# Tuning a minibinder against a DUF3168 domain-containing protein

Target sequence, from a DUF3168 domain-containing protein of Alphaproteobacteria: MESALIAELLAAPSVKAKVVKRINWVRRPQGEALPAIVLHVIDRTPDVHHGGASGVVQARVQVDCWAASYAAAKSLARAVETALTARAFSRGAVRFDVILSIAERDDSFEEAGKPVFRTSLDLMVHHAAAS

Starting sequence of the 70-residue minibinder: HHLSAAERARQDQLAKLRRFIRIVDRLIDGVDEAARSADGEGLERLRHRRRSYVRLRRKVLQRLRAVEAQ

Predicted complex (target, then binder):
């Protein structure tokens, strides 16, 4: 799942143009330029079917869209939603049946005396192994 | 009609969440259609997938109700 999400985001021109390659899981690298994306798996529901696996996994993924302005953070969040949500797709060995953005939160911080903005998306991700 | 920027954002979020409910309902309908001609392990996989979509629908609806209550 994790590498497939990064690959799909980098395949979206509107995302790629903004972040180039600045997409990371868990931690934003020290000194990394903005805009950037950081993703977190918040929760993962295992497939616990009696007698066999369905192959479907539900994951809650937080996507942090970091930017030097509020407008740029929101614009990056919209590009992420367009690239990932409300469609089925496959990337590598992963099939994504559906991704829905269920919540959005805005925050601001200060880094080295300058404002930094973050828009966080909560995604519900339904995925399986590609057949 | 003049809505504040905050109220416009809320209305956009409501519209998005309502669209997501319709998407999930279509996914459930597709599973139900496929299940009519499935049996054995194939039917059980469809039933599990259906339960997953019902859980997704519940979460989207919960969020929709929370935004409505703002």
């Amino acid at each position: 799942m994790e590498s497939a999400l990064i690959a799909e985001l980098l395949a979206a021109p509107s995302v790629k143009a903004k972040v180039v390659k600045r997409i990371n899981w868990v931690r934003r690298p020290q000194g990394e330029a903005l805009p950037a994306i950081v993703l977190h798996v918040i929760d993962r529901t295992p497939d616990v079917h009696h007698g066999g696996a369905s192959g479907v996994v539900q994951a809650r993924v937080q996507v942090d869209c970091w930017a030097a302005s509020y407008a740029a953070a929101k614009s990056l969040a919209r590009a992420v939603e367009t690239a990932l949500t409300a469609r089925a797709f496959s990337r590598g060995a992963v099939r994504f049946d559906v991704i829905l953005s269920i919540a959005e939160r805005d925050d601001s911080f200060e880094e080295a005396g300058k404002p930094v903005f973050r828009t966080s998306l909560d995604l519900m991700v339904h995925h399986a192994a590609a057949s | 009609h003049h809505l504040s920027a905050a109220e416009r954002a809320r209305q956009d979020q409501l519209a998005k969440l309502r669209r997501f409910i319709r998407i999930v309902d279509r996914l459930i309908d597709g599973v139900d259609e496929a299940a009519r001609s499935a049996d054995g392990e194939g039917l059980e996989r469809l039933r599990h997938r259906r339960r997953s979509y019902v859980r997704l629908r519940r979460k989207v609806l919960q969020r929709l109700r929370a935004v409505e209550a703002q």

The site consists largely of target strands, bordered by loops and a helix. On binder helix 1, K16 forms a salt bridge with target E81, F20 rests on target L100 and S101, and I23 and L27 meet target A86 and V98, respectively. On binder helix 2, Y53, L56 and K59 cover a patch formed by target L100, M124 and H126, while R63 reaches the backbone of target I102.

Every structure here is predicted, and every binding outcome is computed from those structures rather than measured. Each variant adds one mutation to the best design so far, called the reference, and is compared with it. Mutated positions always belong to the binder.

## The face of helix 2

In the model, Y to S at position 53 renders the binder less sticky toward the target. The tyrosine lies against target H126, whereas the serine variant cannot be placed reliably. Serine is probably too small to replace the broad surface that an aromatic ring offers a histidine. The starting design remains the reference.

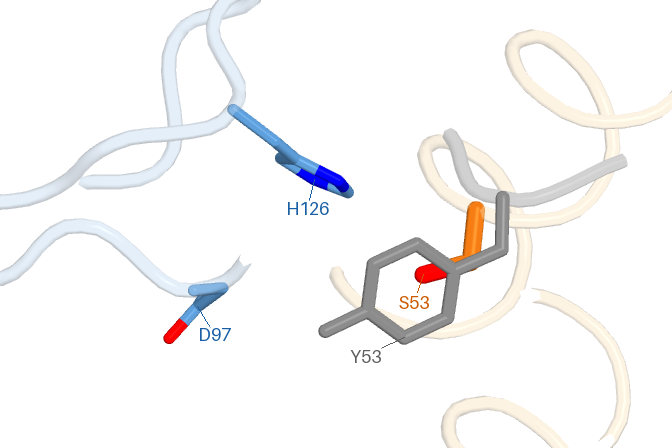
Y to S at binder position 53, with the old side chain in gray, the new one in orange, and target D97 and H126 in blue. Throughout, dashed lines are the polar contacts of just the one model drawn; a bond that most other predictions lack is treated as absent in the text.

With K to I at position 59 included, the binder is predicted to track the reference closely. The lysine leans on target M124, while isoleucine only grazes target Q58, I102 and M124. Neither the charge nor that packing seems critical, and K59 stays.

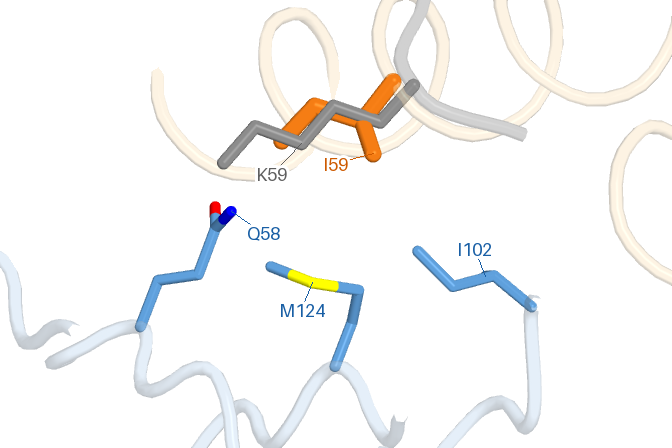
K to I at binder position 59, with target Q58, I102 and M124.

With S to Q at position 52, the binder's modelled hold on the target loosens. The serine sits at the edge of contact with target V56, Q58 and H126, and the glutamine variant has no dependable bound arrangement. A longer side chain may crowd this spot, although no contact demonstrates that. The mutation is dropped.

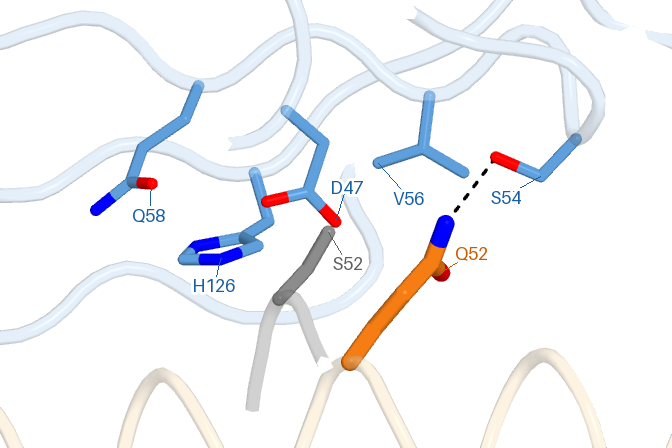
S to Q at binder position 52, with target S54, V56, Q58 and H126.

If we introduce E to N at position 44, we see steady predicted binding. The glutamate only brushes target H49, and asparagine finds no consistent partner. There appears to be little to lose at this peripheral position, and the reference is unchanged.

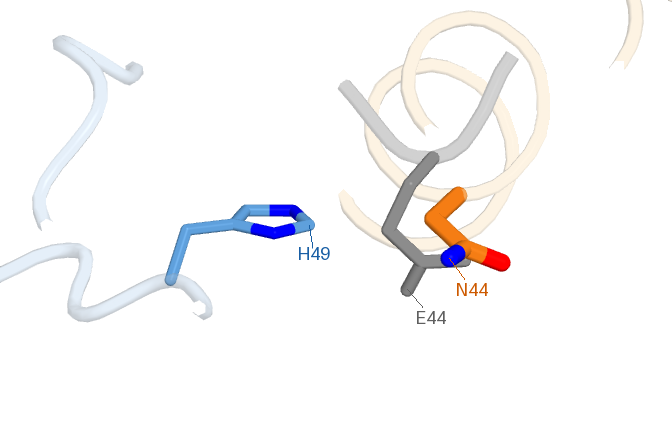
E to N at binder position 44, with target H49.

## Both helices along the target's R95 to A103 stretch

For L to S at position 17, the computed verdict is worsened binding. The leucine makes only light contact with target S101 and I102, yet with serine the binder's placement becomes uncertain. Those contacts hardly explain the loss. Leucine favors a helix more than serine does, so it may support the binder's own shape. L17 is retained.

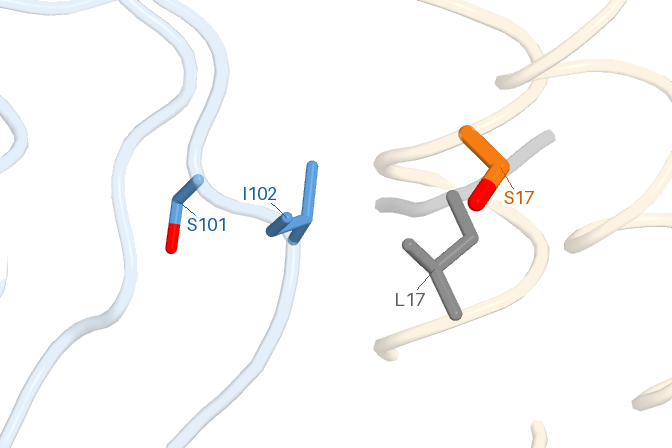
L to S at binder position 17, with target S101 and I102.

One would expect the variant with R to K at position 49 to bind more tightly than the reference. The arginine sits close to target R95, putting two positive charges together. Lysine is also positive, but it settles against target V56 and no longer makes that close approach. Reduced repulsion and the new packing plausibly both help. This variant becomes the reference, carrying K49 forward.

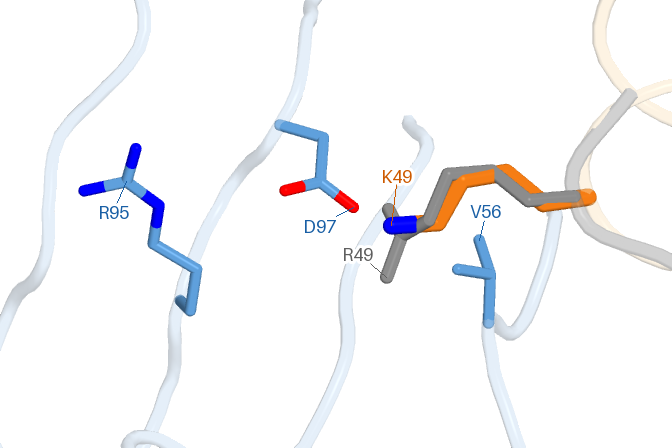
R to K at binder position 49, with target V56, R95 and D97.

In the prediction, F to K at position 20 makes the binder much less sticky. The phenylalanine covers target L100 and S101, and with lysine no trustworthy complex emerges. A flexible, charged chain is probably a poor substitute for a flat ring on this surface, so the mutation is discarded.

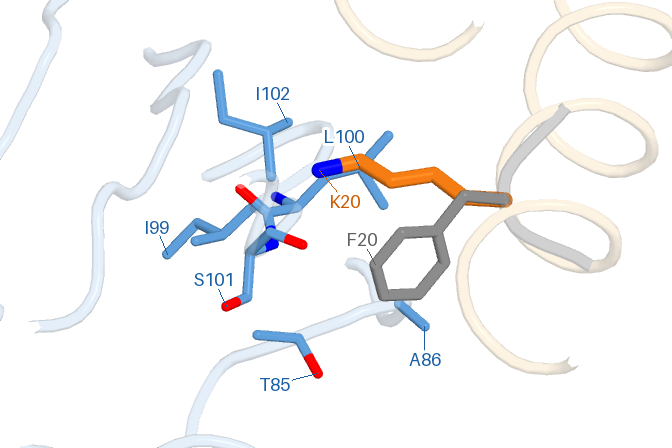
F to K at binder position 20, laid onto the earlier design's pose, with target T85, A86, L100 and S101.

As long as Y to N at position 53 is included, the binder is expected to fall far short of the reference. In this reference the tyrosine only skims target D97, V98 and H126, but replacing it leaves the binding geometry unresolved. As with serine, a small polar residue seems unable to stand in for the ring, which may matter more than its light contacts suggest. Y53 stays.

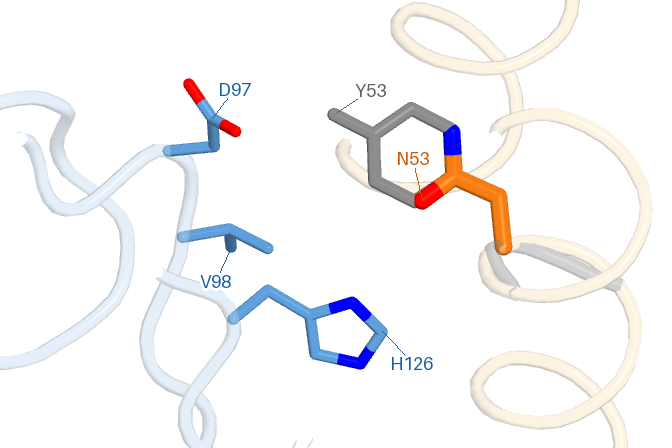
Y to N at binder position 53, laid onto the earlier design's pose, with target D97, V98 and H126.

With R to F at position 63, the predicted grip on the target loosens. Arginine donates a hydrogen bond to the backbone of target I102 and lies against target I102 and A103. Phenylalanine keeps only the packing with I102. Elsewhere, binder Q13 gains a hydrogen bond to that same backbone, and binder H48 and Y53 gain contact with target V56 and D97, respectively. These additions apparently do not make up for the arginine, which is kept.

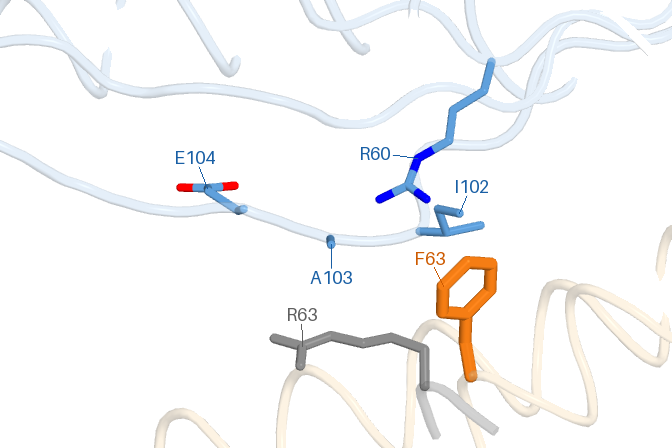
R to F at binder position 63, with target R60, I102, A103 and E104.

If we introduce F to L at position 20, we see much looser binding in the model. The ring that lay over target L100 and S101 is gone, and the variant has no well-defined position on the target. Since leucine is also hydrophobic, the likely requirement is an aromatic ring's size and flatness. The reference stands.

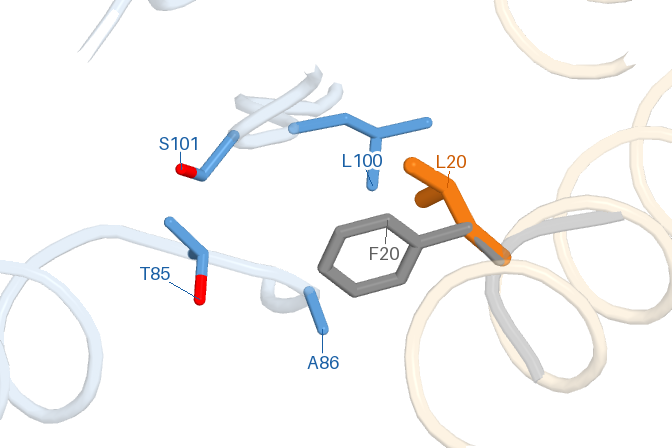
F to L at binder position 20, laid onto the earlier design's pose, with target T85, A86, L100 and S101.

## The rim near target H50 and the face of helix 1

For E to D at position 41, the computed verdict is steady binding. Glutamate lightly touches target H49 and H50, and the shorter aspartate just reaches H50. Keeping the charge at such a marginal contact probably disturbs little, and E41 remains.

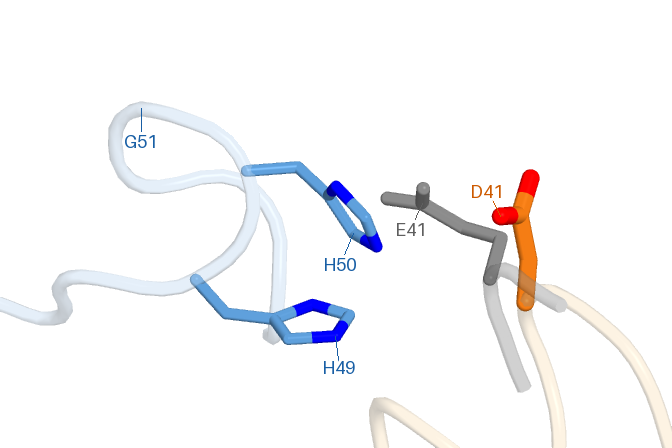
E to D at binder position 41, with target H49, H50 and G51.

One would expect the variant with F to Y at position 20 to bind far more tightly than the reference. Tyrosine preserves the ring's contact with target L100 and S101 and adds a hydrogen bond to the backbone of S101. The two side chains differ only by a hydroxyl, so that bond is the likely source of the gain: an already seated ring can present a polar group with little further loss of freedom. Y20 joins K49 in the new reference.

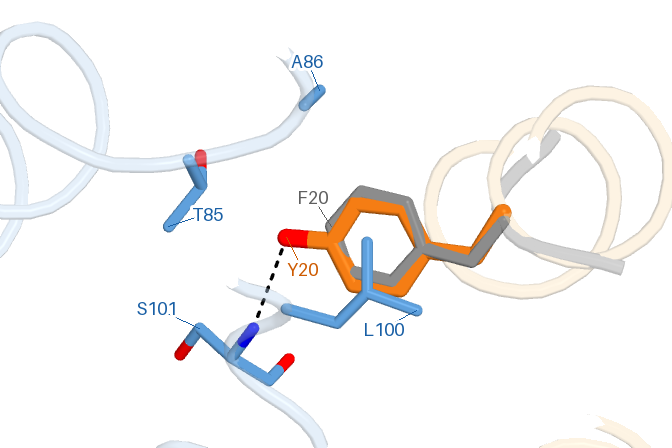
F to Y at binder position 20, with target T85, A86, L100 and S101.

As modelled, I to L at position 23 leaves the binder no more or less sticky. Both isomers rest against target A86, suggesting that this hydrophobic contact tolerates either branching pattern. I23 is kept.

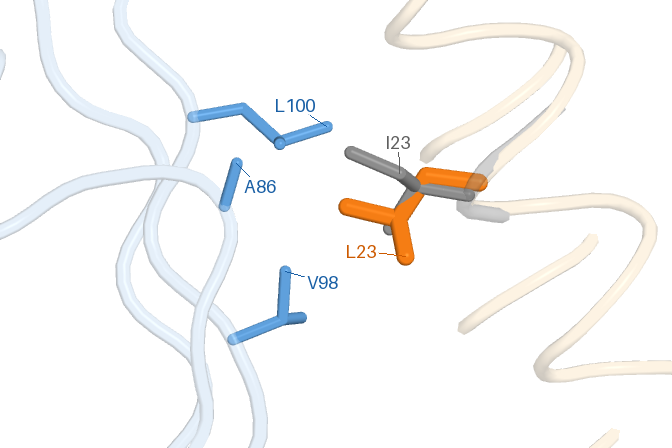
I to L at binder position 23, with target A86, V98 and L100.

## Across the strands at target H126, Q58 and L100

With Y to F at position 53 included, the binder is predicted to keep pace with the reference. Phenylalanine maintains the contact with target H126 and also meets target D97. Binder Q13 gains a hydrogen bond to the backbone of target I102, and binder H48 gains packing with target V56, without a net benefit. The hydroxyl thus seems dispensable here, in contrast to its value at position 20. The reference keeps Y53.

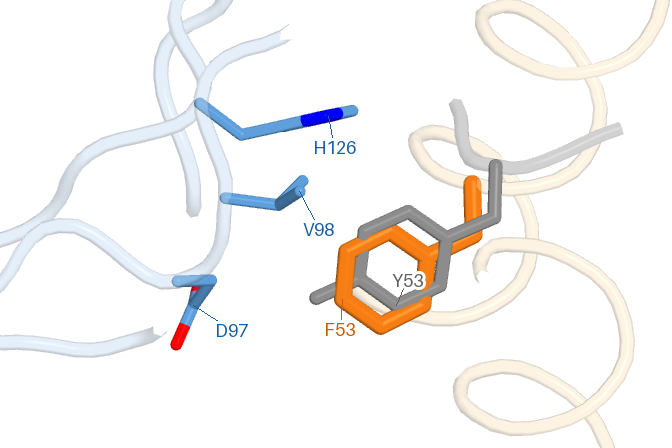
Y to F at binder position 53, with target D97, V98 and H126.

With Y to N at position 53, now in the reference containing Y20, the computed hold loosens sharply. Asparagine scarcely reaches target H126, against which the ring was seated, and neighboring binder S52 loses its packing with target Q58. The gain on helix 1 evidently does not free helix 2 from needing its ring. The mutation is again set aside.

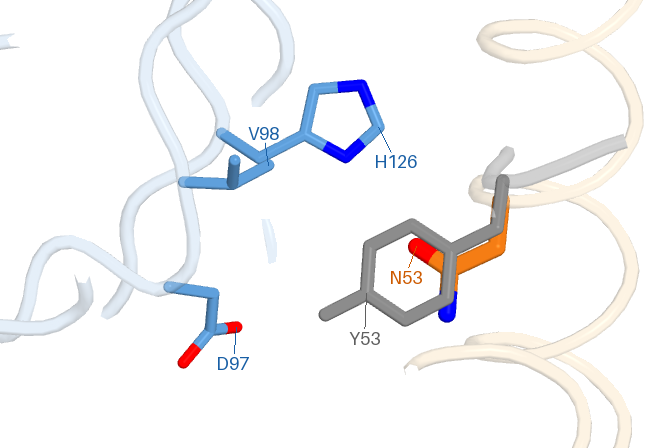
Y to N at binder position 53, with target D97, V98 and H126.

If we introduce S to D at position 52, we see tighter predicted binding. Serine simply rests against target Q58, while aspartate keeps that contact and forms hydrogen bonds with target S54 and Q58. Its short carboxylate side chain seems well placed to accept them. Glutamine fared worse here in the starting design, so polarity alone is probably insufficient, and length or charge may matter. D52 enters the reference.

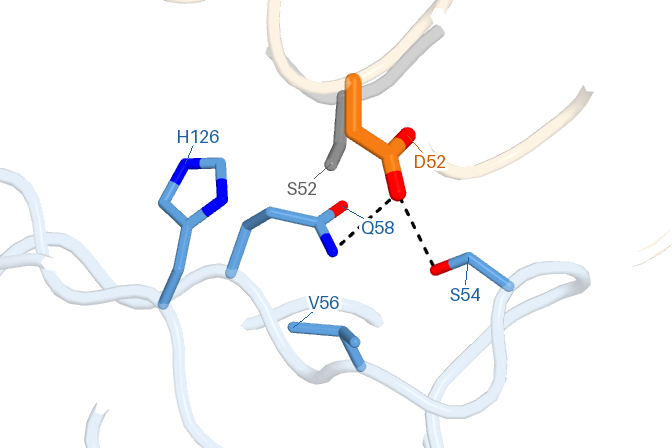
S to D at binder position 52, with target S54, V56, Q58 and H126.

For Y to D at position 20, the modelled verdict is greatly worsened binding. Aspartate still contacts target L100 but loses both the packing and the backbone hydrogen bond at target S101. The effects spread: binder K16 loses its salt bridge with target E81 and its own bond to the target S101 backbone, and binder R63 loses its bond to the target I102 backbone. New packing of binder K59 with target I102 and binder V60 with target L100 does not compensate. The ring may therefore help position other contacts, and Y20 stays.

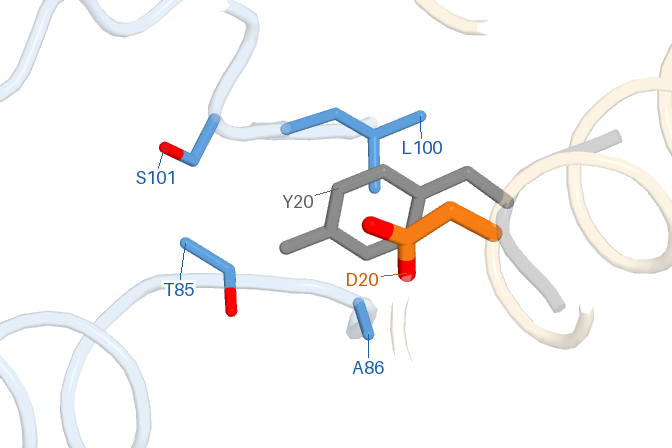
Y to D at binder position 20, with target T85, A86, L100 and S101.

## The whole interface

The best design combines R to K at position 49, F to Y at position 20 and S to D at position 52. It is predicted to bind far better than the starting design, with a confidently modelled interface. In this complex, binder K49 forms a salt bridge with target D97, binder R55 joins D52 in hydrogen bonding to target Q58, and binder H48 lies against target A53 and S54.

Final sequence: HHLSAAERARQDQLAKLRRYIRIVDRLIDGVDEAARSADGEGLERLRHKRRDYVRLRRKVLQRLRAVEAQ

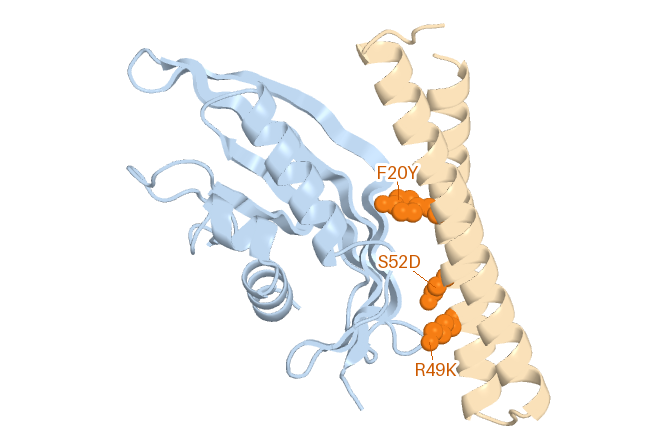
The whole final complex, with the target in pale blue, the binder in pale orange, and the side chains that differ from the start as orange spheres.

The predictions favor an aromatic anchor on each of the two contacting helices. Position 20 does best with tyrosine, which covers target L100 and bonds to the target S101 backbone, while position 53 accepts tyrosine or phenylalanine against target H126. Around these anchors, they favor aspartate at 52 for target S54 and Q58, lysine at 49 near target D97, arginine at 63 for the target I102 backbone, and leucine at 17. Binder K16, L27 and L56 also make contacts, but no variant tests them. Positions 23, 41, 44 and 59 tolerate the one substitution tried at each.

The predictions argue against replacing either anchor with a nonaromatic residue, even hydrophobic leucine at 20. They also disfavor glutamine at 52, serine at 17, phenylalanine at 63, and an arginine at 49 that brings its charge close to target R95.